Design review of a minibinder for a DUF86 domain-containing protein

The target is a DUF86 domain-containing protein from Micrococcales.

Target sequence: MPALLADIARFAASARRVTARGHARFVDPDDDEQRRIARSLVVDLSSAADRLPASFRDARPEIDWSGIRAVRNYVAHDYDGTDMEVLWRVVAVEFPRIADALSA

Starting binder sequence: NERLEELEFELDVLHGKLFLLRRIIGSLHEEYRETAAQGGSEESQERLAEIERQIARFQALYDETKAEAVEVKRQMAEVRNQ

Here is the predicted structure of the unmutated complex.
Amino acid sequence: MPALLADIARFAASARRVTARGHARFVDPDDDEQRRIARSLVVDLSSAADRLPASFRDARPEIDWSGIRAVRNYVAHDYDGTDMEVLWRVVAVEFPRIADALSA
Amino acid sequence: NERLEELEFELDVLHGKLFLLRRIIGSLHEEYRETAAQGGSEESQERLAEIERQIARFQALYDETKAEAVEVKRQMAEVRNQ
């Protein structure tokens, strides 16, 4: 379990770096590097969250665990159809919220 | 049935998108309330209008995605009745 939490913290730090590089770079039609990183982070976070013990997840009901899993399915399998603004808000808003909740 | 499996996968993807859109719209409503509580300056009024436009945009996308999911469910029912 400590290794999973360390992985999630690392993924959250990566999400913060994507956000810090700015929205303009994120949505640049000629450079998809940041969007590819964001998609990978969603999959990685969701996979790590799925491996956490049920007792740990049950102790944190404010985190929407089933929603994290559902978002993975969308992002992992709809690369061409993924809305850039949806993905941006996941990285800029939802990931920091999840990381903060896990730190409490 | 290969066709049914494809439709089930597509529906699962659409449900993930709907779930994410609900969270985004909820987050934008929170931002609206916080911005409104800060006062009535022209800058605050402009930000409120922008948040409203974003809510409308994501709500429209949600409605479109929901209609798509309904259509996929209809197609699944057709396959099952064959």

All structures and binding effects here are computed predictions, untested by experiment.

The first step changes the binder's glycine 16 to leucine, lysine 17 to glutamate and serine 27 to threonine, all in its first helix. Computed binding goes down, and no reliable pose emerges. Gly16 lies near the target's Ala70, Val71 and Tyr74, where leucine may not fit, while Lys17 rests on Tyr74.

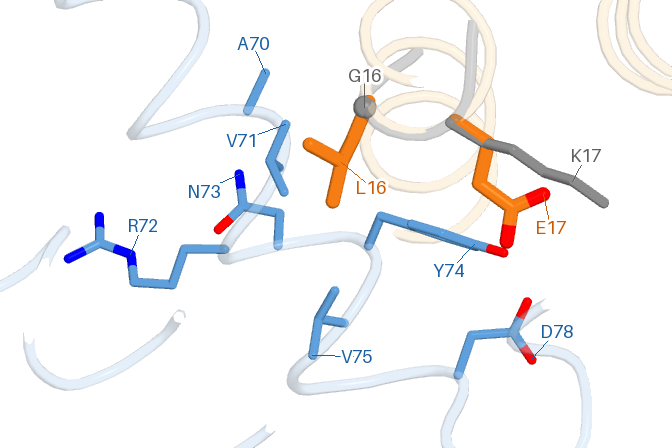
Lysine 17 to glutamate and glycine 16 to leucine are overlaid on the earlier pose near target Ala70, Val71 and Tyr74, with old side chains gray, new ones orange and target residues blue. Each close-up shows one of several predicted models, with close polar atoms joined by dashes; the text counts only contacts that most of the models share.

Changing valine 13 to tyrosine, arginine 23 to asparagine and serine 27 to glutamate gives an expected weaker binder, with uncertain placement. Asparagine cannot keep Arg23's salt bridges to the target's Asp64 and Glu94, and the new glutamate might repel Glu94.

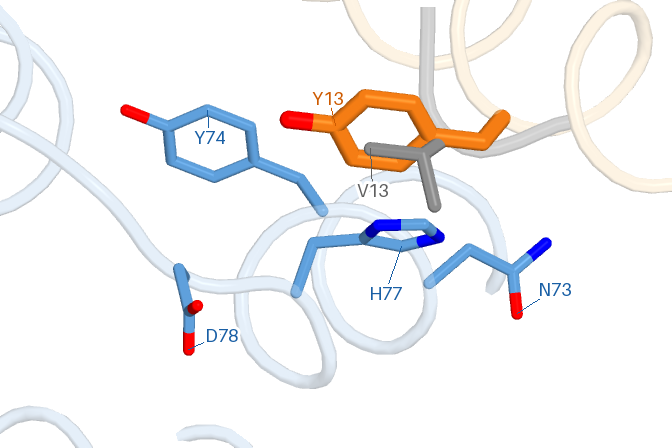
Valine 13 to tyrosine is shown with target Tyr74 and Asp78.

With arginine 23 to leucine, glycine 26 to proline and, in the second helix, arginine 57 to glycine, computed binding rises sharply. This becomes the baseline. Leu23 trades the salt bridges for packing against the target's Glu94, while Pro26 makes no lasting contact. Position 57 releases the target's Asp83, which now pairs with the binder's Lys17. The binder's Phe19 and Leu61 also reach target Ile68 and Thr82, although Phe9 leaves His77. The interface may settle better without the arginines, but no substitution is tested alone.

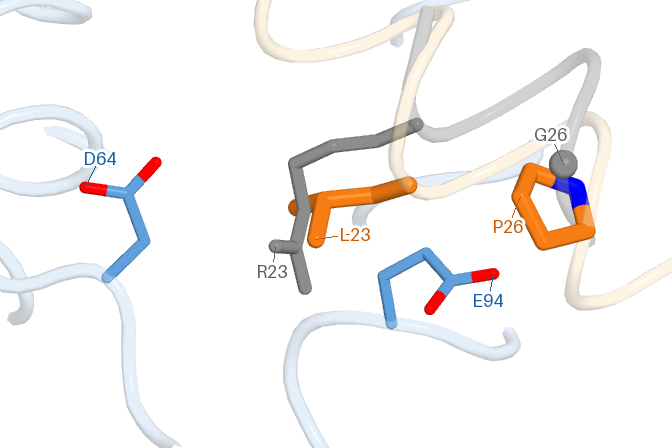
Arginine 23 to leucine and glycine 26 to proline appear with target Asp64 and Glu94.

Next come aspartate 12 to tyrosine, leucine 23 to methionine, glutamate 31 to lysine and phenylalanine 58 to aspartate. Computed binding falls steeply, leaving no dependable pose. Lys31 reverses the charge that paired with the target's Arg89. In the second helix, Asp58 replaces a ring lying on target Glu85 and Val86 with a potentially repulsive acid.

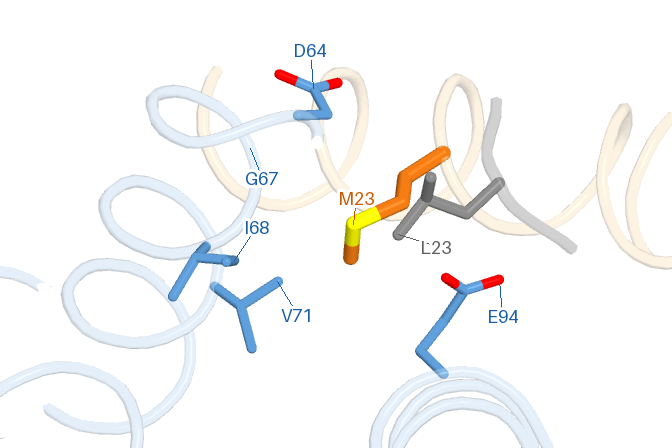
Leucine 23 to methionine is shown with target Ile68, Val71 and Glu94.

The combination of phenylalanine 19 to tyrosine, leucine 23 to arginine, alanine 56 to glutamate and glycine 57 to glutamate is expected to bind far more weakly. Tyr19 loses the target's Ile68. Arg23 regains a salt bridge to target Glu94 but approaches the like-charged Arg97, and the binder's Ser27 and Glu30 lose their bonds to those two residues, respectively. Neither new glutamate holds a target contact.

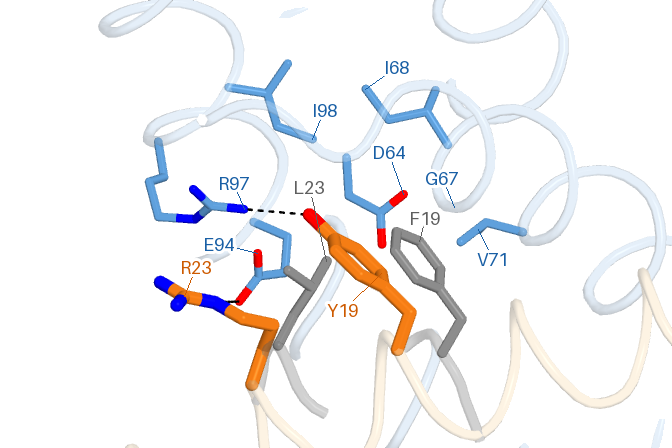
Phenylalanine 19 to tyrosine and leucine 23 to arginine appear with target Ile68, Glu94 and Arg97.

Computed binding also drops heavily with lysine 17 to arginine, leucine 20 to tyrosine, leucine 21 to isoleucine and leucine 28 to arginine. No pose is trustworthy. Leu20 occupies a hydrophobic patch formed by the target's Val71, Tyr74, Val86 and Val90, where a hydroxyl could be costly to bury. Arg28 would put positive charge beside target Arg89.

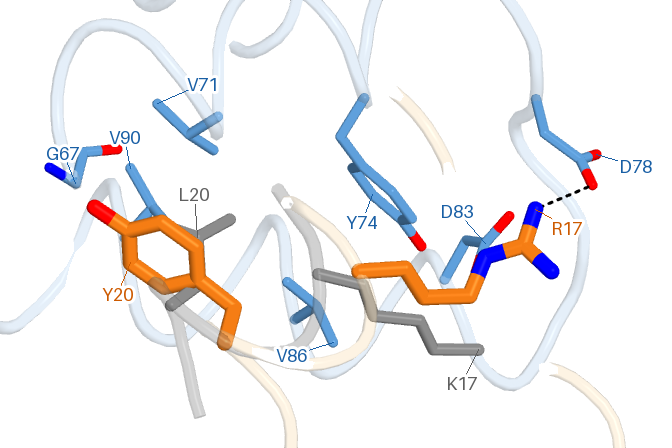
Leucine 20 to tyrosine and lysine 17 to arginine appear with target Val71, Tyr74, Asp83 and Val86.

A single substitution in the first helix, aspartate 12 to threonine, raises computed binding and is carried forward. Aspartate only grazes the target's Asn73 in the preceding baseline, whereas threonine packs against it and forms a hydrogen bond. A compact side chain offering both methyl and hydroxyl groups seems to suit this polar neighbor.

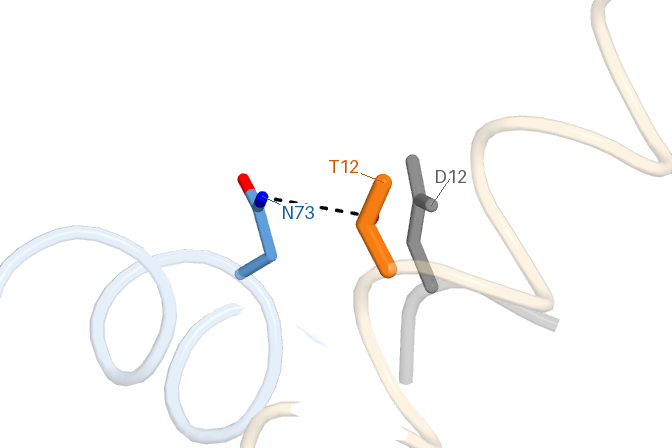
Aspartate 12 to threonine is shown with target Asn73.

Phenylalanine 19 to threonine, leucine 21 to asparagine, leucine 23 to isoleucine and glutamate 31 to asparagine together give a much weaker predicted binder that cannot be placed reliably. Threonine is probably too small to cover the target's Asp64, Gly67 and Ile68 as Phe19 does, and Asn31 lacks the charge to pair with target Arg89.

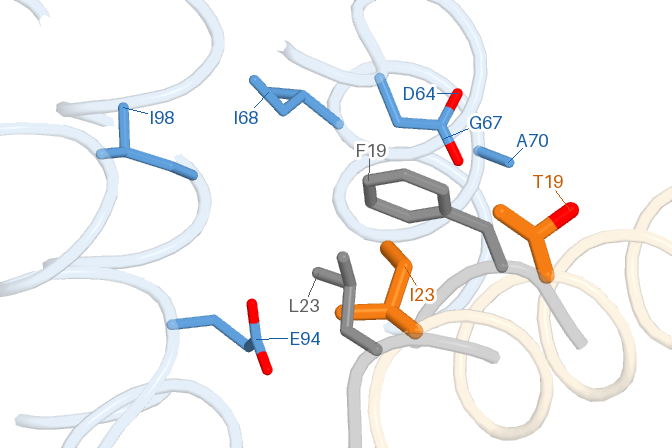
Phenylalanine 19 to threonine and leucine 23 to isoleucine appear with target Gly67, Ile68 and Glu94.

After valine 13 to isoleucine, isoleucine 24 to lysine and phenylalanine 58 to leucine, computed binding is far lower and the pose unresolved. The binder's Ile24 and Phe58 both rest on the target's Val86. Shrinking one and charging the other may disrupt that packing, especially with target Arg89 beside position 24.

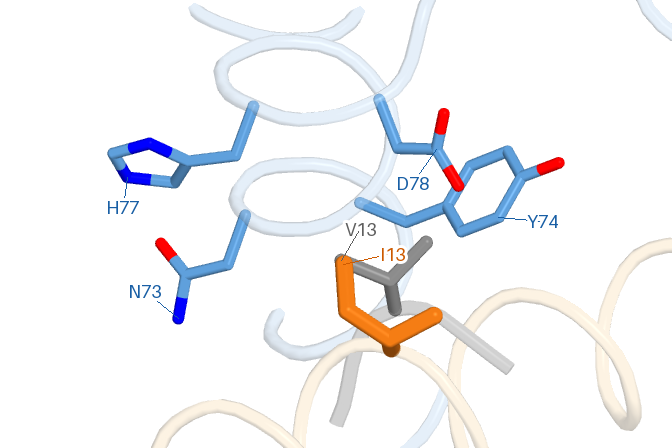
Valine 13 to isoleucine is shown with target Asn73, Tyr74 and His77.

On its own, phenylalanine 19 to tyrosine lowers computed binding. The ring keeps the target's Gly67 but loses Asp64 and Ile68. Since only a hydroxyl is added, the site appears to prefer an unsubstituted, nonpolar ring.

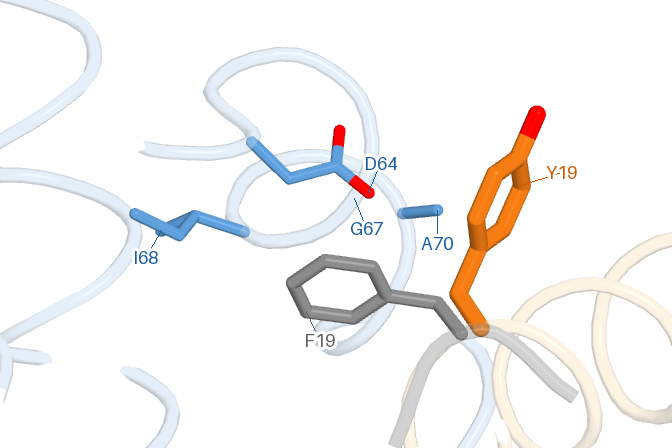
Phenylalanine 19 to tyrosine is shown with target Asp64, Gly67 and Ile68.

The next step makes lysine 17 to tyrosine, leucine 20 to tyrosine, phenylalanine 58 to arginine and leucine 61 to phenylalanine. A far weaker binder is expected, with no credible pose. Tyr17 cannot form the salt bridge to the target's Asp83, Tyr20 again brings a hydroxyl to the hydrophobic patch, and Arg58 removes a ring from target Val86.

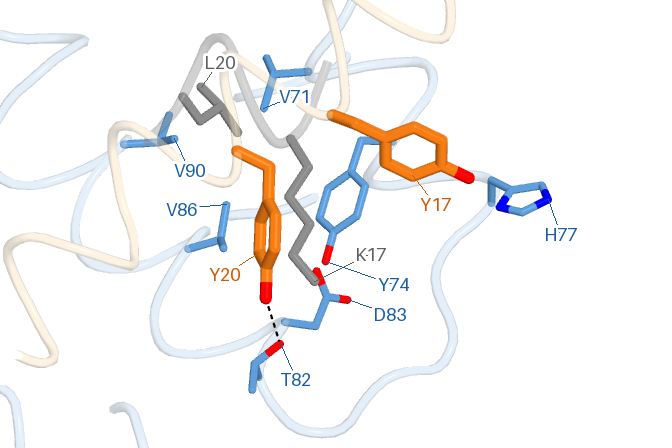
Leucine 20 to tyrosine and lysine 17 to tyrosine appear with target Tyr74, Asp83 and Val86.

Swapping phenylalanine 9 to asparagine, leucine 23 to lysine and isoleucine 24 to valine sends computed binding well down, without a settled pose. Lys23 could meet the same repulsion from the target's Arg97 inferred for arginine, and Val24 offers less surface to target Val86 and Arg89.

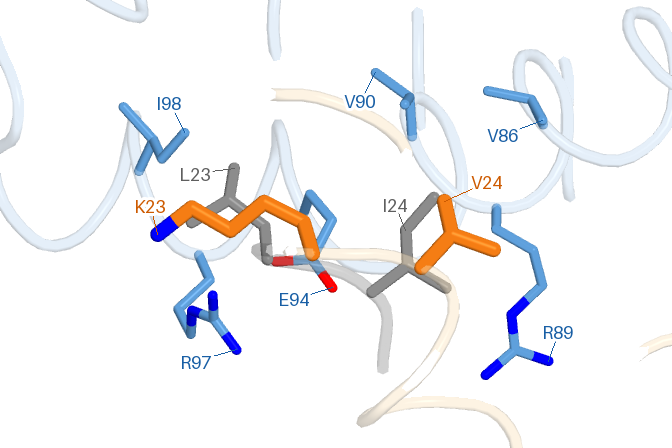
Isoleucine 24 to valine and leucine 23 to lysine appear with target Val86, Glu94 and Arg97.

Threonine 12 to tyrosine, glycine 16 to methionine, isoleucine 24 to glutamine and serine 27 to lysine cause a large fall in computed binding. The placement is uncertain. Ser27 hydrogen bonds to the target's Arg89 and Glu94, an arrangement lysine is unlikely to reproduce. Met16 may crowd the interface, and Gln24 makes a packing position polar.

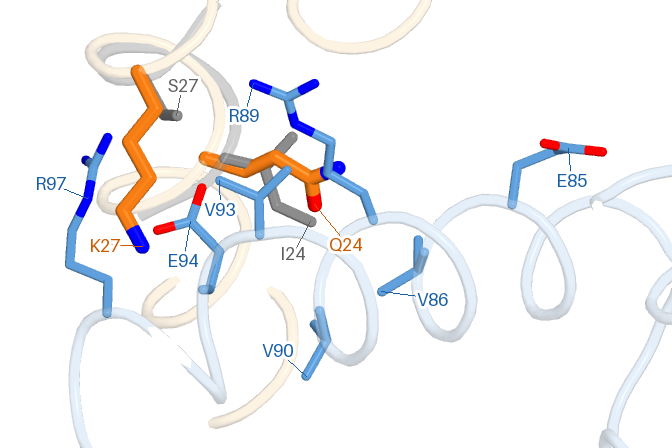
Isoleucine 24 to glutamine and serine 27 to lysine are overlaid on the earlier pose near target Val86, Arg89 and Glu94.

With valine 13 to isoleucine, leucine 20 to valine, glutamine 54 to phenylalanine and leucine 61 to lysine, the design is expected to be much weaker and has no convincing pose. Val20 may underfill the target's hydrophobic patch, while Lys61 replaces the second-helix leucine that rests on target Thr82.

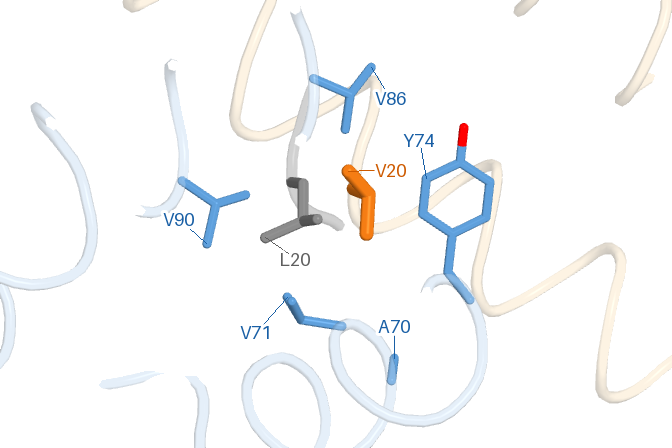
Leucine 20 to valine is shown with target Val71, Tyr74, Val86 and Val90.

Changing phenylalanine 9 to valine, lysine 17 to arginine, phenylalanine 19 to arginine and glutamate 31 to glutamine reduces computed binding greatly. The binder adopts a different pose. Arg17 pairs with the target's Asp64 instead of Asp83, Gln31 leaves target Arg89 for Gly81, and Arg19 sits near the target's like-charged Arg89 and Arg97. Losing the Phe19 ring may contribute to the move.

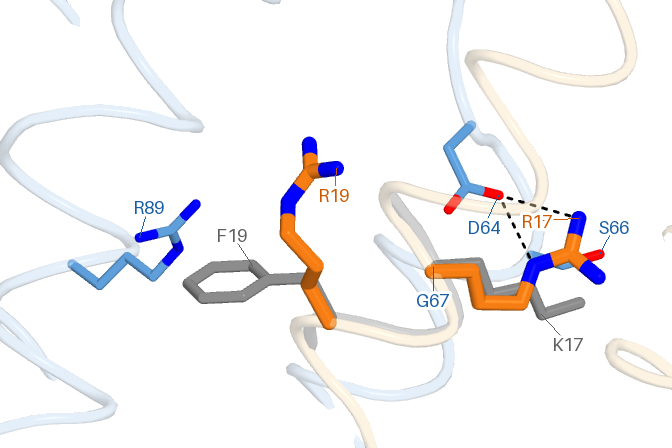
Phenylalanine 19 to arginine and lysine 17 to arginine appear near target Asp64 and Arg89, with the old binder overlaid on the new pose.

Phenylalanine 9 to tyrosine, valine 13 to alanine, leucine 20 to phenylalanine and arginine 33 to alanine yield an expected stronger binder, which becomes the baseline. Phe20 keeps leucine's contacts and reaches the target's Val42, plausibly filling the patch better without tyrosine's hydroxyl. Tyr9 adds target His77, Ala13 retains only Asn73, and position 33 remains out of contact. The binder's Arg22 now pairs with target Asp64, and Leu23 meets Ile98. Thr12 loses its hydrogen bond but gains packing on target Ala70. The improvement belongs to the whole set.

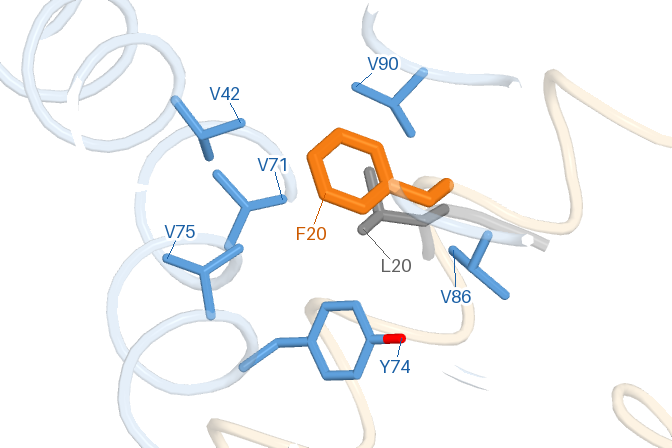
Leucine 20 to phenylalanine is shown with target Val42, Val71, Tyr74, Val86 and Val90.

Trimming tyrosine 9 to alanine leaves computed binding essentially unchanged, and the baseline keeps tyrosine. Packing on the target's Asn73 and His77 dwindles to a brush with His77, and the binder's Phe20 loses target Val86. The ring at position 9 therefore appears to contribute little.

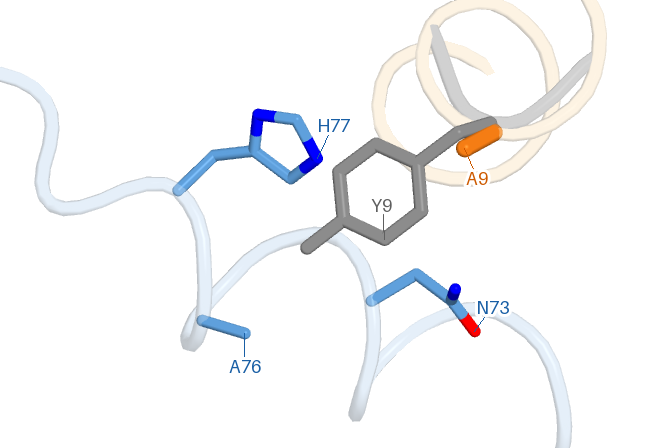
Tyrosine 9 to alanine is shown with target Asn73 and His77.

The best design overall carries the Phe20 set, together with the earlier Thr12, Leu23, Pro26 and Gly57. Its modeled interface is confident, and it is expected to bind far more strongly than the start.

Final binder sequence: NERLEELEYELTALHGKLFFLRLIIPSLHEEYAETAAQGGSEESQERLAEIERQIAGFQALYDETKAEAVEVKRQMAEVRNQ

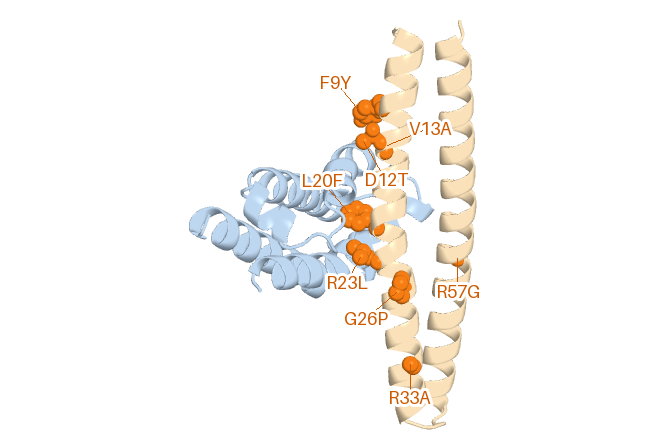
The final complex shows the target in pale blue, the binder in pale orange and the changed side chains as orange spheres.

The predictions favor a nonpolar core on the binder's first helix: Phe19 over the target's Gly67 and Ile68, Phe20 in the patch around Val42, Val71, Tyr74, Val86 and Val90, Leu23 against Glu94 and Ile98, and Ile24 on Val86. Phe58 and Leu61 add packing from the second helix. Around that core, they favor threonine at 12 beside target Asn73, a small hydrogen-bonding Ser27, and complementary charges, with the binder's Lys17, Arg22, Glu30 and Glu31 meeting the target's Asp83, Asp64, Arg97 and Arg89, respectively. Position 9 can do without its ring.

The clearest thing to avoid is tyrosine at 19. The predictions also disfavor bulk at 16, tyrosine or valine at 20, polar residues at 24, and new positive charges near the target's Arg89 and Arg97, though these lessons come from combined substitutions and are less certain.